Antibody Fv design against the transcriptional antiterminator Rof from Cyclonatronum

Target sequence: MSESEAPYTPIACALYDELERLAIRREEVRIVFRDLGQEHSRTDVIADVFSRDKQEFIKLKSGMEIRLDRLVSAGGIRFAGDHC

Starting heavy (HC) and light (LC) variable domains, each numbered sequentially: VH: QVQLQQSDAELVKPGASVKISCKASGYNISEHIMHWAKQKPEQGLEWIGYIRPNNGNTKYNEKFKGKATLTADKSSSTAYMQLNSLTSEDSAVYFCKRTFLFHWGQGTTLTVSS VL: DIQMTQSPASLSVSVGETVTITCRASENINNDLAWYQQKQGKSPQLLVYAASKLADGVPSRFSGSGSGTQYSLKINSLQSEDFGSYYCQHLDRYPWTFGGGTRLEIK

Predicted complex (target, then binder):
Amino acid sequence: MSESEAPYTPIACALYDELERLAIRREEVRIVFRDLGQEHSRTDVIADVFSRDKQEFIKLKSGMEIRLDRLVSAGGIRFAGDHC
Amino acid sequence: QVQLQQSDAELVKPGASVKISCKASGYNISEHIMHWAKQKPEQGLEWIGYIRPNNGNTKYNEKFKGKATLTADKSSSTAYMQLNSLTSEDSAVYFCKRTFLFHWGQGTTLTVSS
Amino acid sequence: DIQMTQSPASLSVSVGETVTITCRASENINNDLAWYQQKQGKSPQLLVYAASKLADGVPSRFSGSGSGTQYSLKINSLQSEDFGSYYCQHLDRYPWTFGGGTRLEIK
């Protein structure tokens, strides 16, 4: 089973609020996320934070979309398993 | 294009309740947070709170807990704010806005008159 | 809660003049500050976000500056359409709070 097919686990409300703050700033930040069992890192701008089909995502300026439960960190903020 | 259309001005008596609507067009309301704000000439602008229509979660400014209740109806693409136990202090213009849409609904004037 | 102190409360100025409006935050807000223009009877319109970034379509005679707790909005060569009210807002954390506003009137 690929990680893209796993059920979505919502992140904590406070962490969602932090992602919105980063998106409002429109500044380049370091984003670390997991995909296919591996960590990836890139520097990009969070352009949008949105929901689709009861799942939540960030959209990067590059066009990449990352489901929030795949985030390890963004802009120095770490994402734990706490839920909203 | 994205637009937020609010309900018409209201004239109500103290002690009543009112429900102000904010209809979104040009996007799916469940995709983004909706914020609400209050404006009085002498007190300026105050943030009331938000709702995440996707799941119904809310966050309120402590000043408005118990006064305002935020809801949303995904099928009609409409967010609502109910204000209870109205007094003259609630007379104001109320706005809805989306976080990443940097302009606001047109505003709804509420007048509470004895 | 972070208090935003905006000054002046009002200004009477002529077309062509340069205007500076200030906001002071009671705590560091990390440049998470927006400026709005509001015409009478209308909703606020975004001018500046992130302290210094102009919103799309805003004329370059507007500029924002500042950091930490001190922020300013400058309007160079004021035009007749610039009269109205101006508000700052911090977005660093909840609750979001606004400055008290500045009413800009034609002399």

All structures and binding effects described here came from computational prediction, and none is an experimental result.

The first mutant, HC p.Glu31Asn in CDR-H1, was predicted to leave the stability of the complex essentially unchanged. Both residues formed a backbone-to-backbone hydrogen bond with target Ser51, which suggested that the side chain mattered little. The starting design remained the parent sequence.

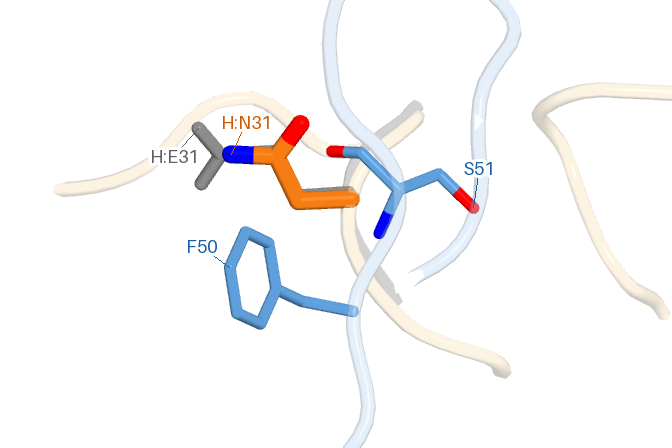
HC p.Glu31Asn near target Phe50 and Ser51, with the old side chain in gray, the new one in orange and target residues in blue. These views use one predicted model apiece and draw its polar contacts as dashes; the text goes by what most predictions agree on, which may be fewer bonds.

Next door, HC p.His32Lys was predicted to destabilize the complex severely. Histidine had hydrogen-bonded to target Asp48 and rested against Phe50, whereas the mutant could not be placed reliably on the target. A flexible lysine, despite a charge suited to aspartate, was probably a poor substitute for a flat, polar ring.

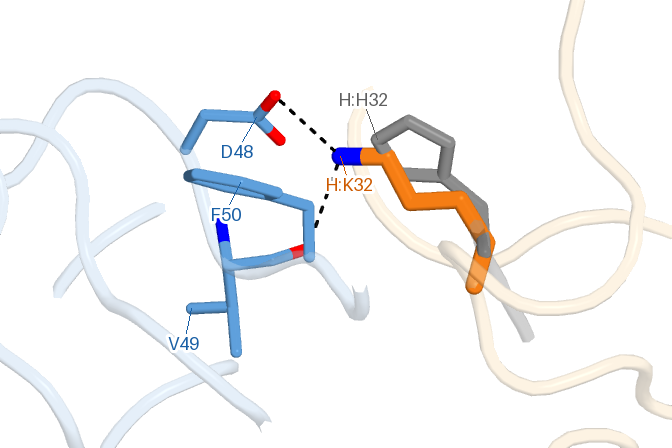
HC p.His32Lys with target Asp48, Val49 and Phe50.

Combining HC p.Tyr50Ser, p.Arg52Trp and p.Asn55Trp in CDR-H2 also brought a large predicted destabilization. In the parent sequence, HC Tyr50 hydrogen-bonded to target Asp17, HC Arg52 lay against target Tyr16, and HC Asn55 grazed target Glu56. The mutant's binding mode was uncertain, and no single replacement could be blamed.

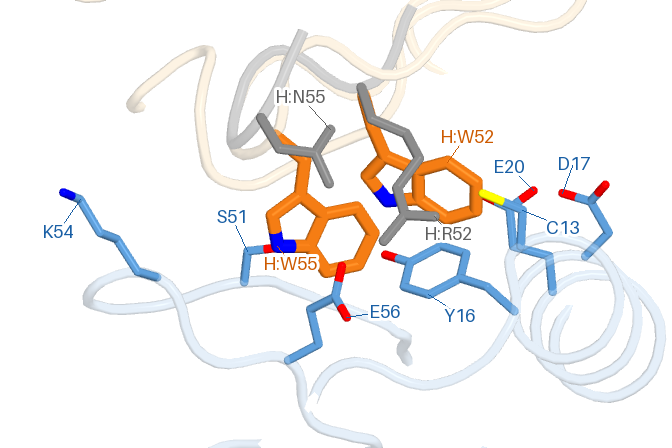
HC p.Arg52Trp and p.Asn55Trp, overlaid on the parent pose, near target Tyr16, Asp17 and Glu56.

In the same loop, HC p.Asn54Phe was predicted to stabilize the complex. Asparagine had leaned only on target Ser51. The phenyl ring kept that contact and reached target Tyr8, Lys54, Gln55 and Glu56, while HC Asn57 met target Cys13. Burying more surface between the target's loop and strand residues was the likely benefit, and this mutant became the parent sequence.

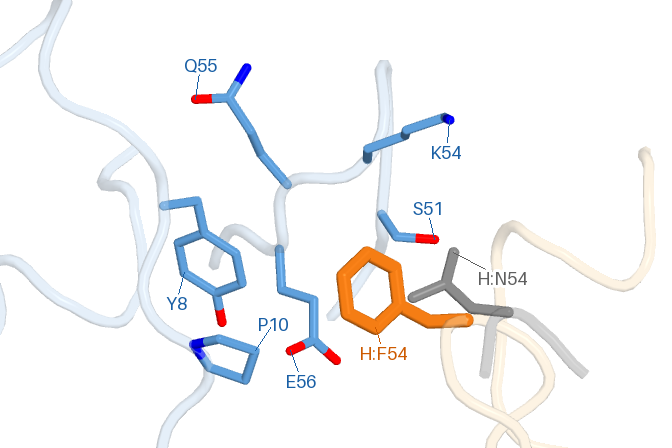
HC p.Asn54Phe among target Tyr8, Ser51, Lys54, Gln55 and Glu56.

HC p.His35Tyr was predicted to destabilize the complex and was dropped. Histidine had hydrogen-bonded to Glu20 on the target's helix, which tyrosine only brushed. Neighboring contacts shifted too: HC Phe54 lost target Gln55 and HC Phe100 lost target Val49, although HC Ile33 gained target Tyr16. The larger ring may have disturbed the fit of the surrounding loops.

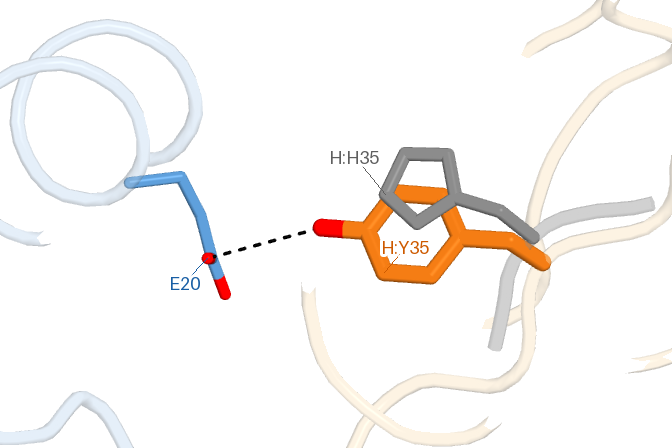
HC p.His35Tyr beside target Glu20.

A strong stabilization was predicted for the CDR-H3 mutant carrying HC p.Thr99Arg, p.Phe100Gly and p.Leu101Thr. Threonine at HC 99 had touched target Ile24; arginine instead formed a salt bridge with target Asp48 and a hydrogen bond to the Ala47 backbone, despite lying near the positive Arg26. Glycine at HC 100 gave up most of the phenylalanine's contact with target Glu20, Ala23, Ile24 and Val49, and the new HC Thr101 just reached Ile24. The new polar bonds may have outweighed the lost packing, perhaps with glycine making room, but the replacements were not tested separately. All three entered the parent sequence.

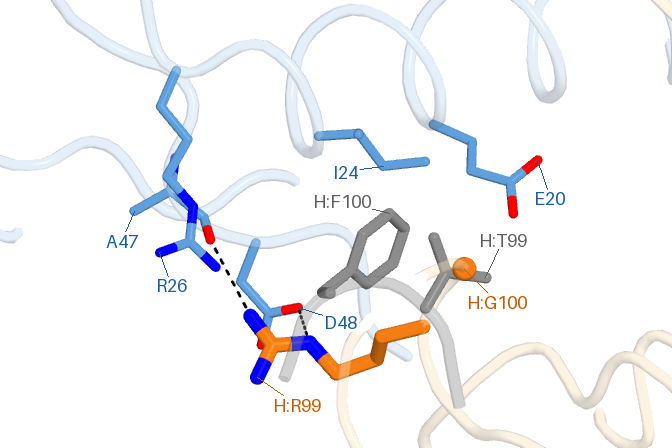
HC p.Thr99Arg and p.Phe100Gly near target Ile24, Arg26, Ala47 and Asp48, with the old binder overlaid on the new pose.

In CDR-L3, LC p.Asp92Ala was predicted to stabilize the complex further and was carried forward. The contacts did not explain this. Both residues had only marginal contact with target Arg21, and the mutant lost the hydrogen bonds from HC His35 and LC Tyr94 to target Glu20, so those bonds appeared dispensable.

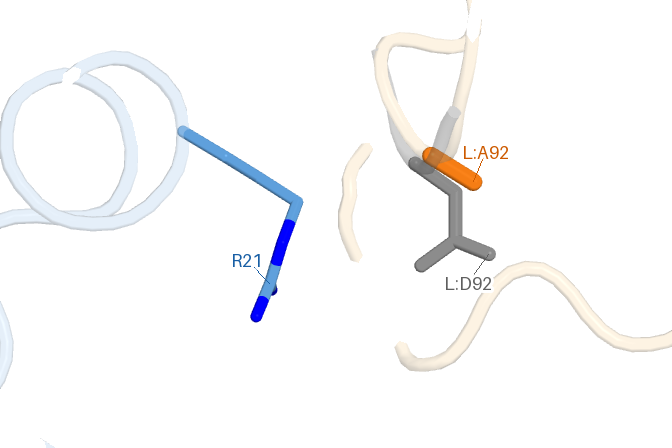
LC p.Asp92Ala near target Arg21.

With HC p.Tyr50His, the prediction was a less stable complex. Tyrosine had both pressed against target Asp17 and hydrogen-bonded to it, and the shorter histidine scarcely reached it. The bonds to target Glu20 returned without making up the loss, which suggested that the reach of the tyrosine hydroxyl mattered.

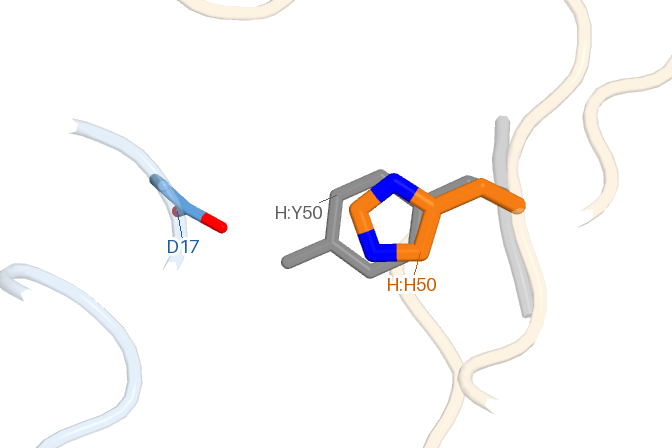
HC p.Tyr50His beside target Asp17.

LC p.Tyr94Val was likewise predicted to destabilize the complex. The aromatic ring had covered target Asp17, while valine made only glancing contact. LC Trp96 also lost its hold on target Ile24, and LC Asp32 its packing against target Arg25. A small branched residue seemed unable to support this side of the interface.

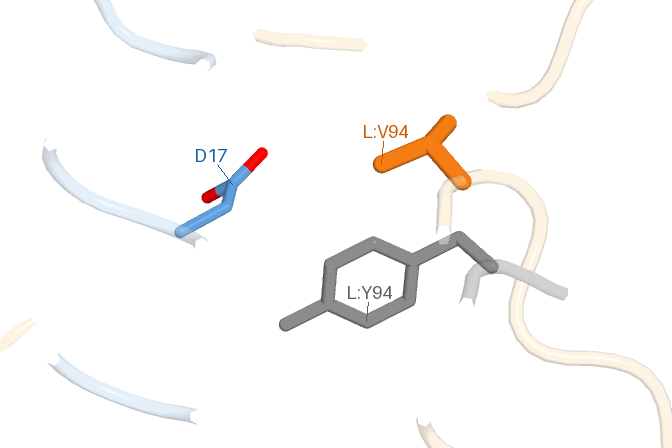
LC p.Tyr94Val beside target Asp17.

HC p.Phe54Leu made no appreciable difference to predicted stability, and phenylalanine was kept. Leucine occupied much the same patch, retaining target Tyr8, Lys54, Gln55 and Glu56 and exchanging Ser51 for Pro10. Taken with the earlier asparagine, this pointed to a preference for hydrophobic bulk, aromatic or not.

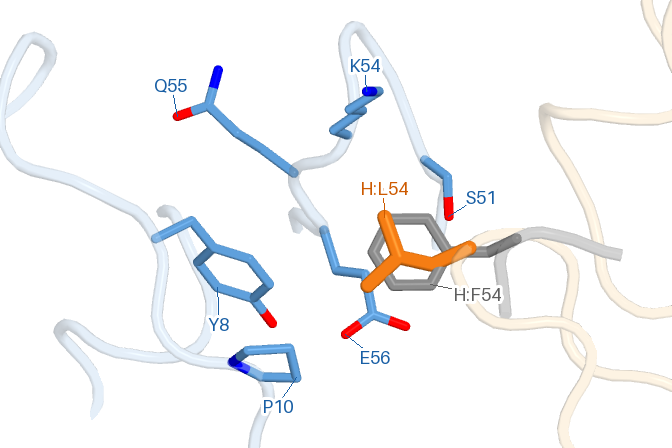
HC p.Phe54Leu among target Tyr8, Pro10, Ser51, Lys54, Gln55 and Glu56.

The model predicted that LC p.Trp96Val would greatly destabilize the complex. Tryptophan had sat against target Ile24, but valine kept no consistent contact with the target, and LC Leu91 lost Ile24 as well. The large indole probably anchored the hydrophobic cover over this helix residue.

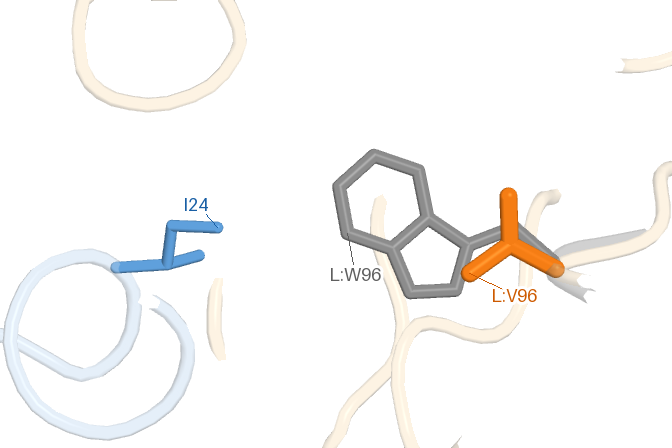
LC p.Trp96Val near target Ile24.

Together, HC p.Arg52Pro, HC p.Thr101Val and LC p.Ala92Asp were predicted to be heavily destabilizing. Proline lost both the arginine's contact with target Tyr16 and the salt bridge it made to target Glu56 in the parent sequence. Valine sat more closely against target Ile24, although LC Leu91 let go of it, and the restored aspartate again only skirted target Arg21. Losing the arginine was a plausible cause, but the mutant also reversed an earlier favorable replacement.

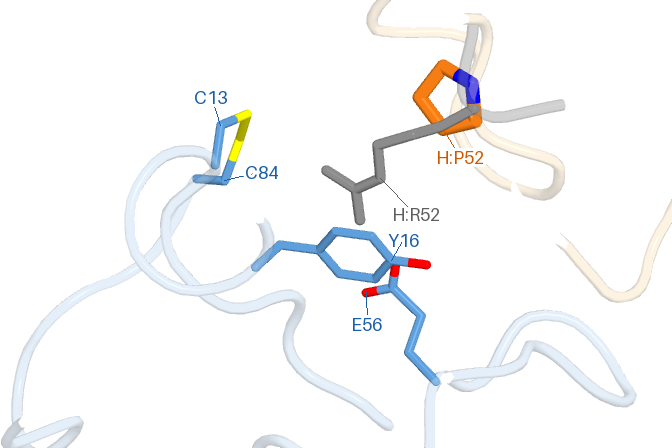
HC p.Arg52Pro near target Tyr16 and Glu56.

On its own, HC p.Arg52Tyr was predicted to destabilize the complex sharply. No dependable binding arrangement emerged, so the tyrosine's contacts were unknown. The position appeared to need arginine's combination of a long chain against target Tyr16 and a positive charge at target Glu56, consistent with the earlier mutants containing tryptophan or proline there.

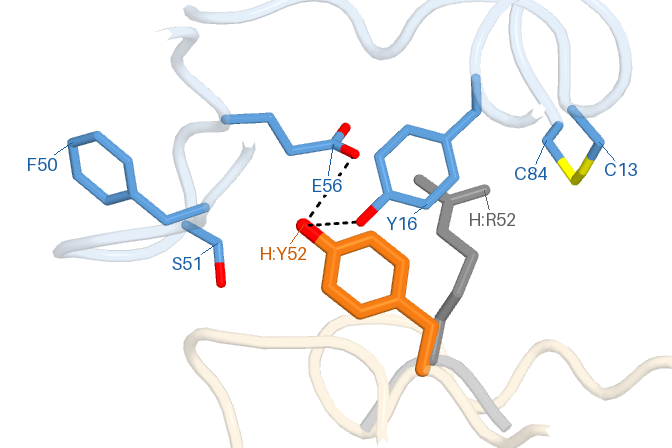
HC p.Arg52Tyr with target Tyr16, Phe50 and Glu56.

LC p.Asn31Phe in CDR-L1 was predicted to be neutral. Like asparagine, phenylalanine lay at the fringe of target Arg25, so the added bulk found no new surface to bury.

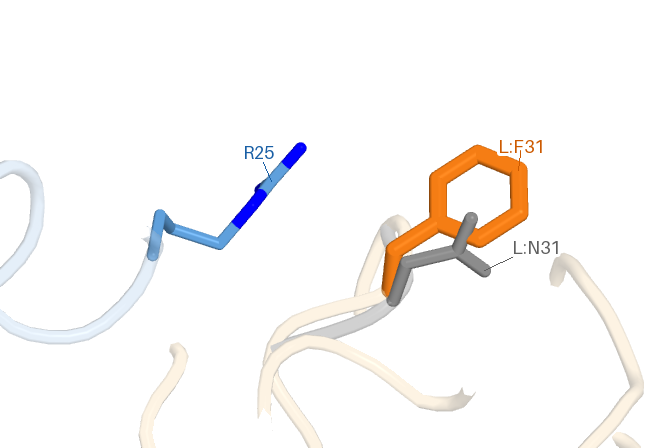
LC p.Asn31Phe near target Arg25.

At the same position, LC p.Asn31Gly was predicted neither to stabilize nor to destabilize the complex. A backbone hydrogen bond to target Arg25 took the place of the faint asparagine contact. The site seemed indifferent to side-chain size, and asparagine stayed.

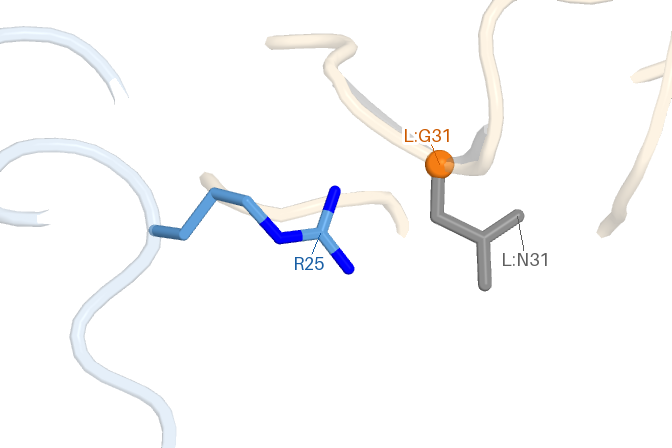
LC p.Asn31Gly near target Arg25.

Predicted stability also held steady with LC p.Ala50Gly in CDR-L2, which was not adopted. Removing the methyl group loosened contact with target Arg25, and LC Asp32 stopped packing against that residue. Meanwhile HC Phe102 reached target Arg26 and the hydrogen bonds to target Glu20 reappeared, so small gains and losses may have cancelled.

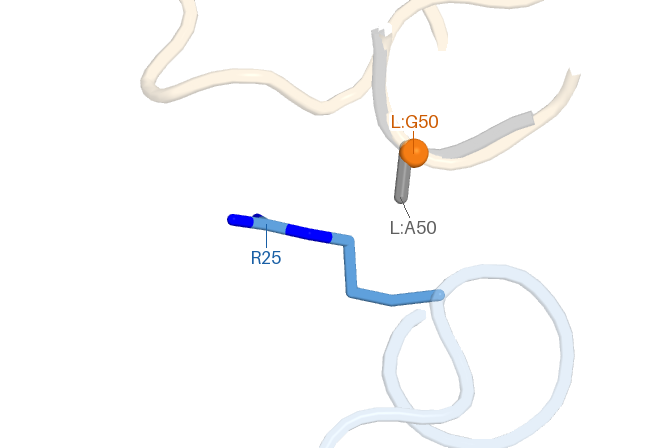
LC p.Ala50Gly beside target Arg25.

The mutant combining LC p.Asn31Thr, p.Asp32Glu and p.Tyr94Phe was predicted to destabilize the complex substantially. Threonine added a hydrogen bond to target Arg25, glutamate kept the aspartate's salt bridges to target Arg21 and Arg25, and phenylalanine still covered target Asp17. These contacts left the result unexplained. Strain from the longer acid or loss of the tyrosine hydroxyl were possibilities, but neither was isolated.

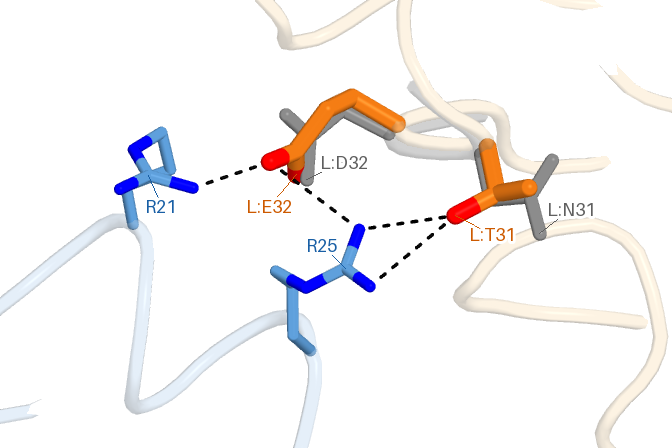
LC p.Asn31Thr and p.Asp32Glu with target Arg21 and Arg25.

The best design overall carried HC p.Asn54Phe, p.Thr99Arg, p.Phe100Gly and p.Leu101Thr with LC p.Asp92Ala. It was predicted to form a far more stable complex than the starting design, with a confidently modelled interface.

Final sequence: VH: QVQLQQSDAELVKPGASVKISCKASGYNISEHIMHWAKQKPEQGLEWIGYIRPFNGNTKYNEKFKGKATLTADKSSSTAYMQLNSLTSEDSAVYFCKRRGTFHWGQGTTLTVSS VL: DIQMTQSPASLSVSVGETVTITCRASENINNDLAWYQQKQGKSPQLLVYAASKLADGVPSRFSGSGSGTQYSLKINSLQSEDFGSYYCQHLARYPWTFGGGTRLEIK

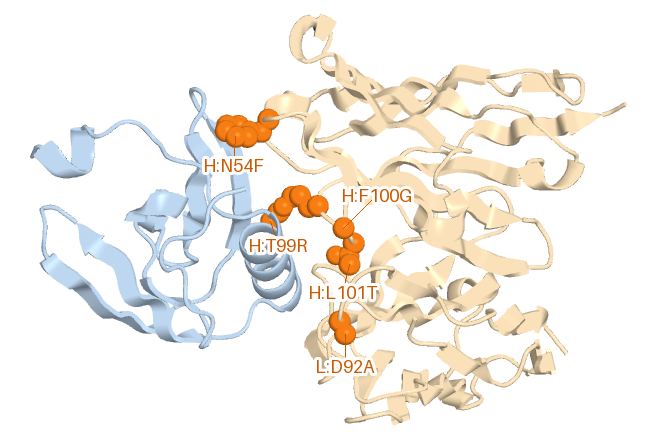
The final complex, with the target in pale blue, the binder in pale orange and side chains that differ from the start as orange spheres.

Along the target's helix, the predictions favored large aromatic residues: LC Trp96, alongside LC Leu91, over target Ile24, and HC Tyr50 and LC Tyr94 at target Asp17. Charged partners completed this face, with HC Lys59 at target Asp17 and LC Asp32 at target Arg21 and Arg25, although neither was tested alone. Toward the target's strands, they favored HC Arg52 between target Tyr16 and Glu56, HC His32 at target Asp48 and Phe50, and phenylalanine or leucine at HC 54 in the patch around target Tyr8. The preferred CDR-H3 placed Arg99 at target Asp48, as part of an Arg-Gly-Thr set.

The predictions argued against shrinking the aromatic residues at HC 50, LC 94 and LC 96, replacing HC Arg52, or introducing lysine at HC 32 or tyrosine at HC 35. They preferred alanine to aspartate at LC 92, while HC 31, LC 31 and LC 50 tolerated the single replacements tried without any predicted gain.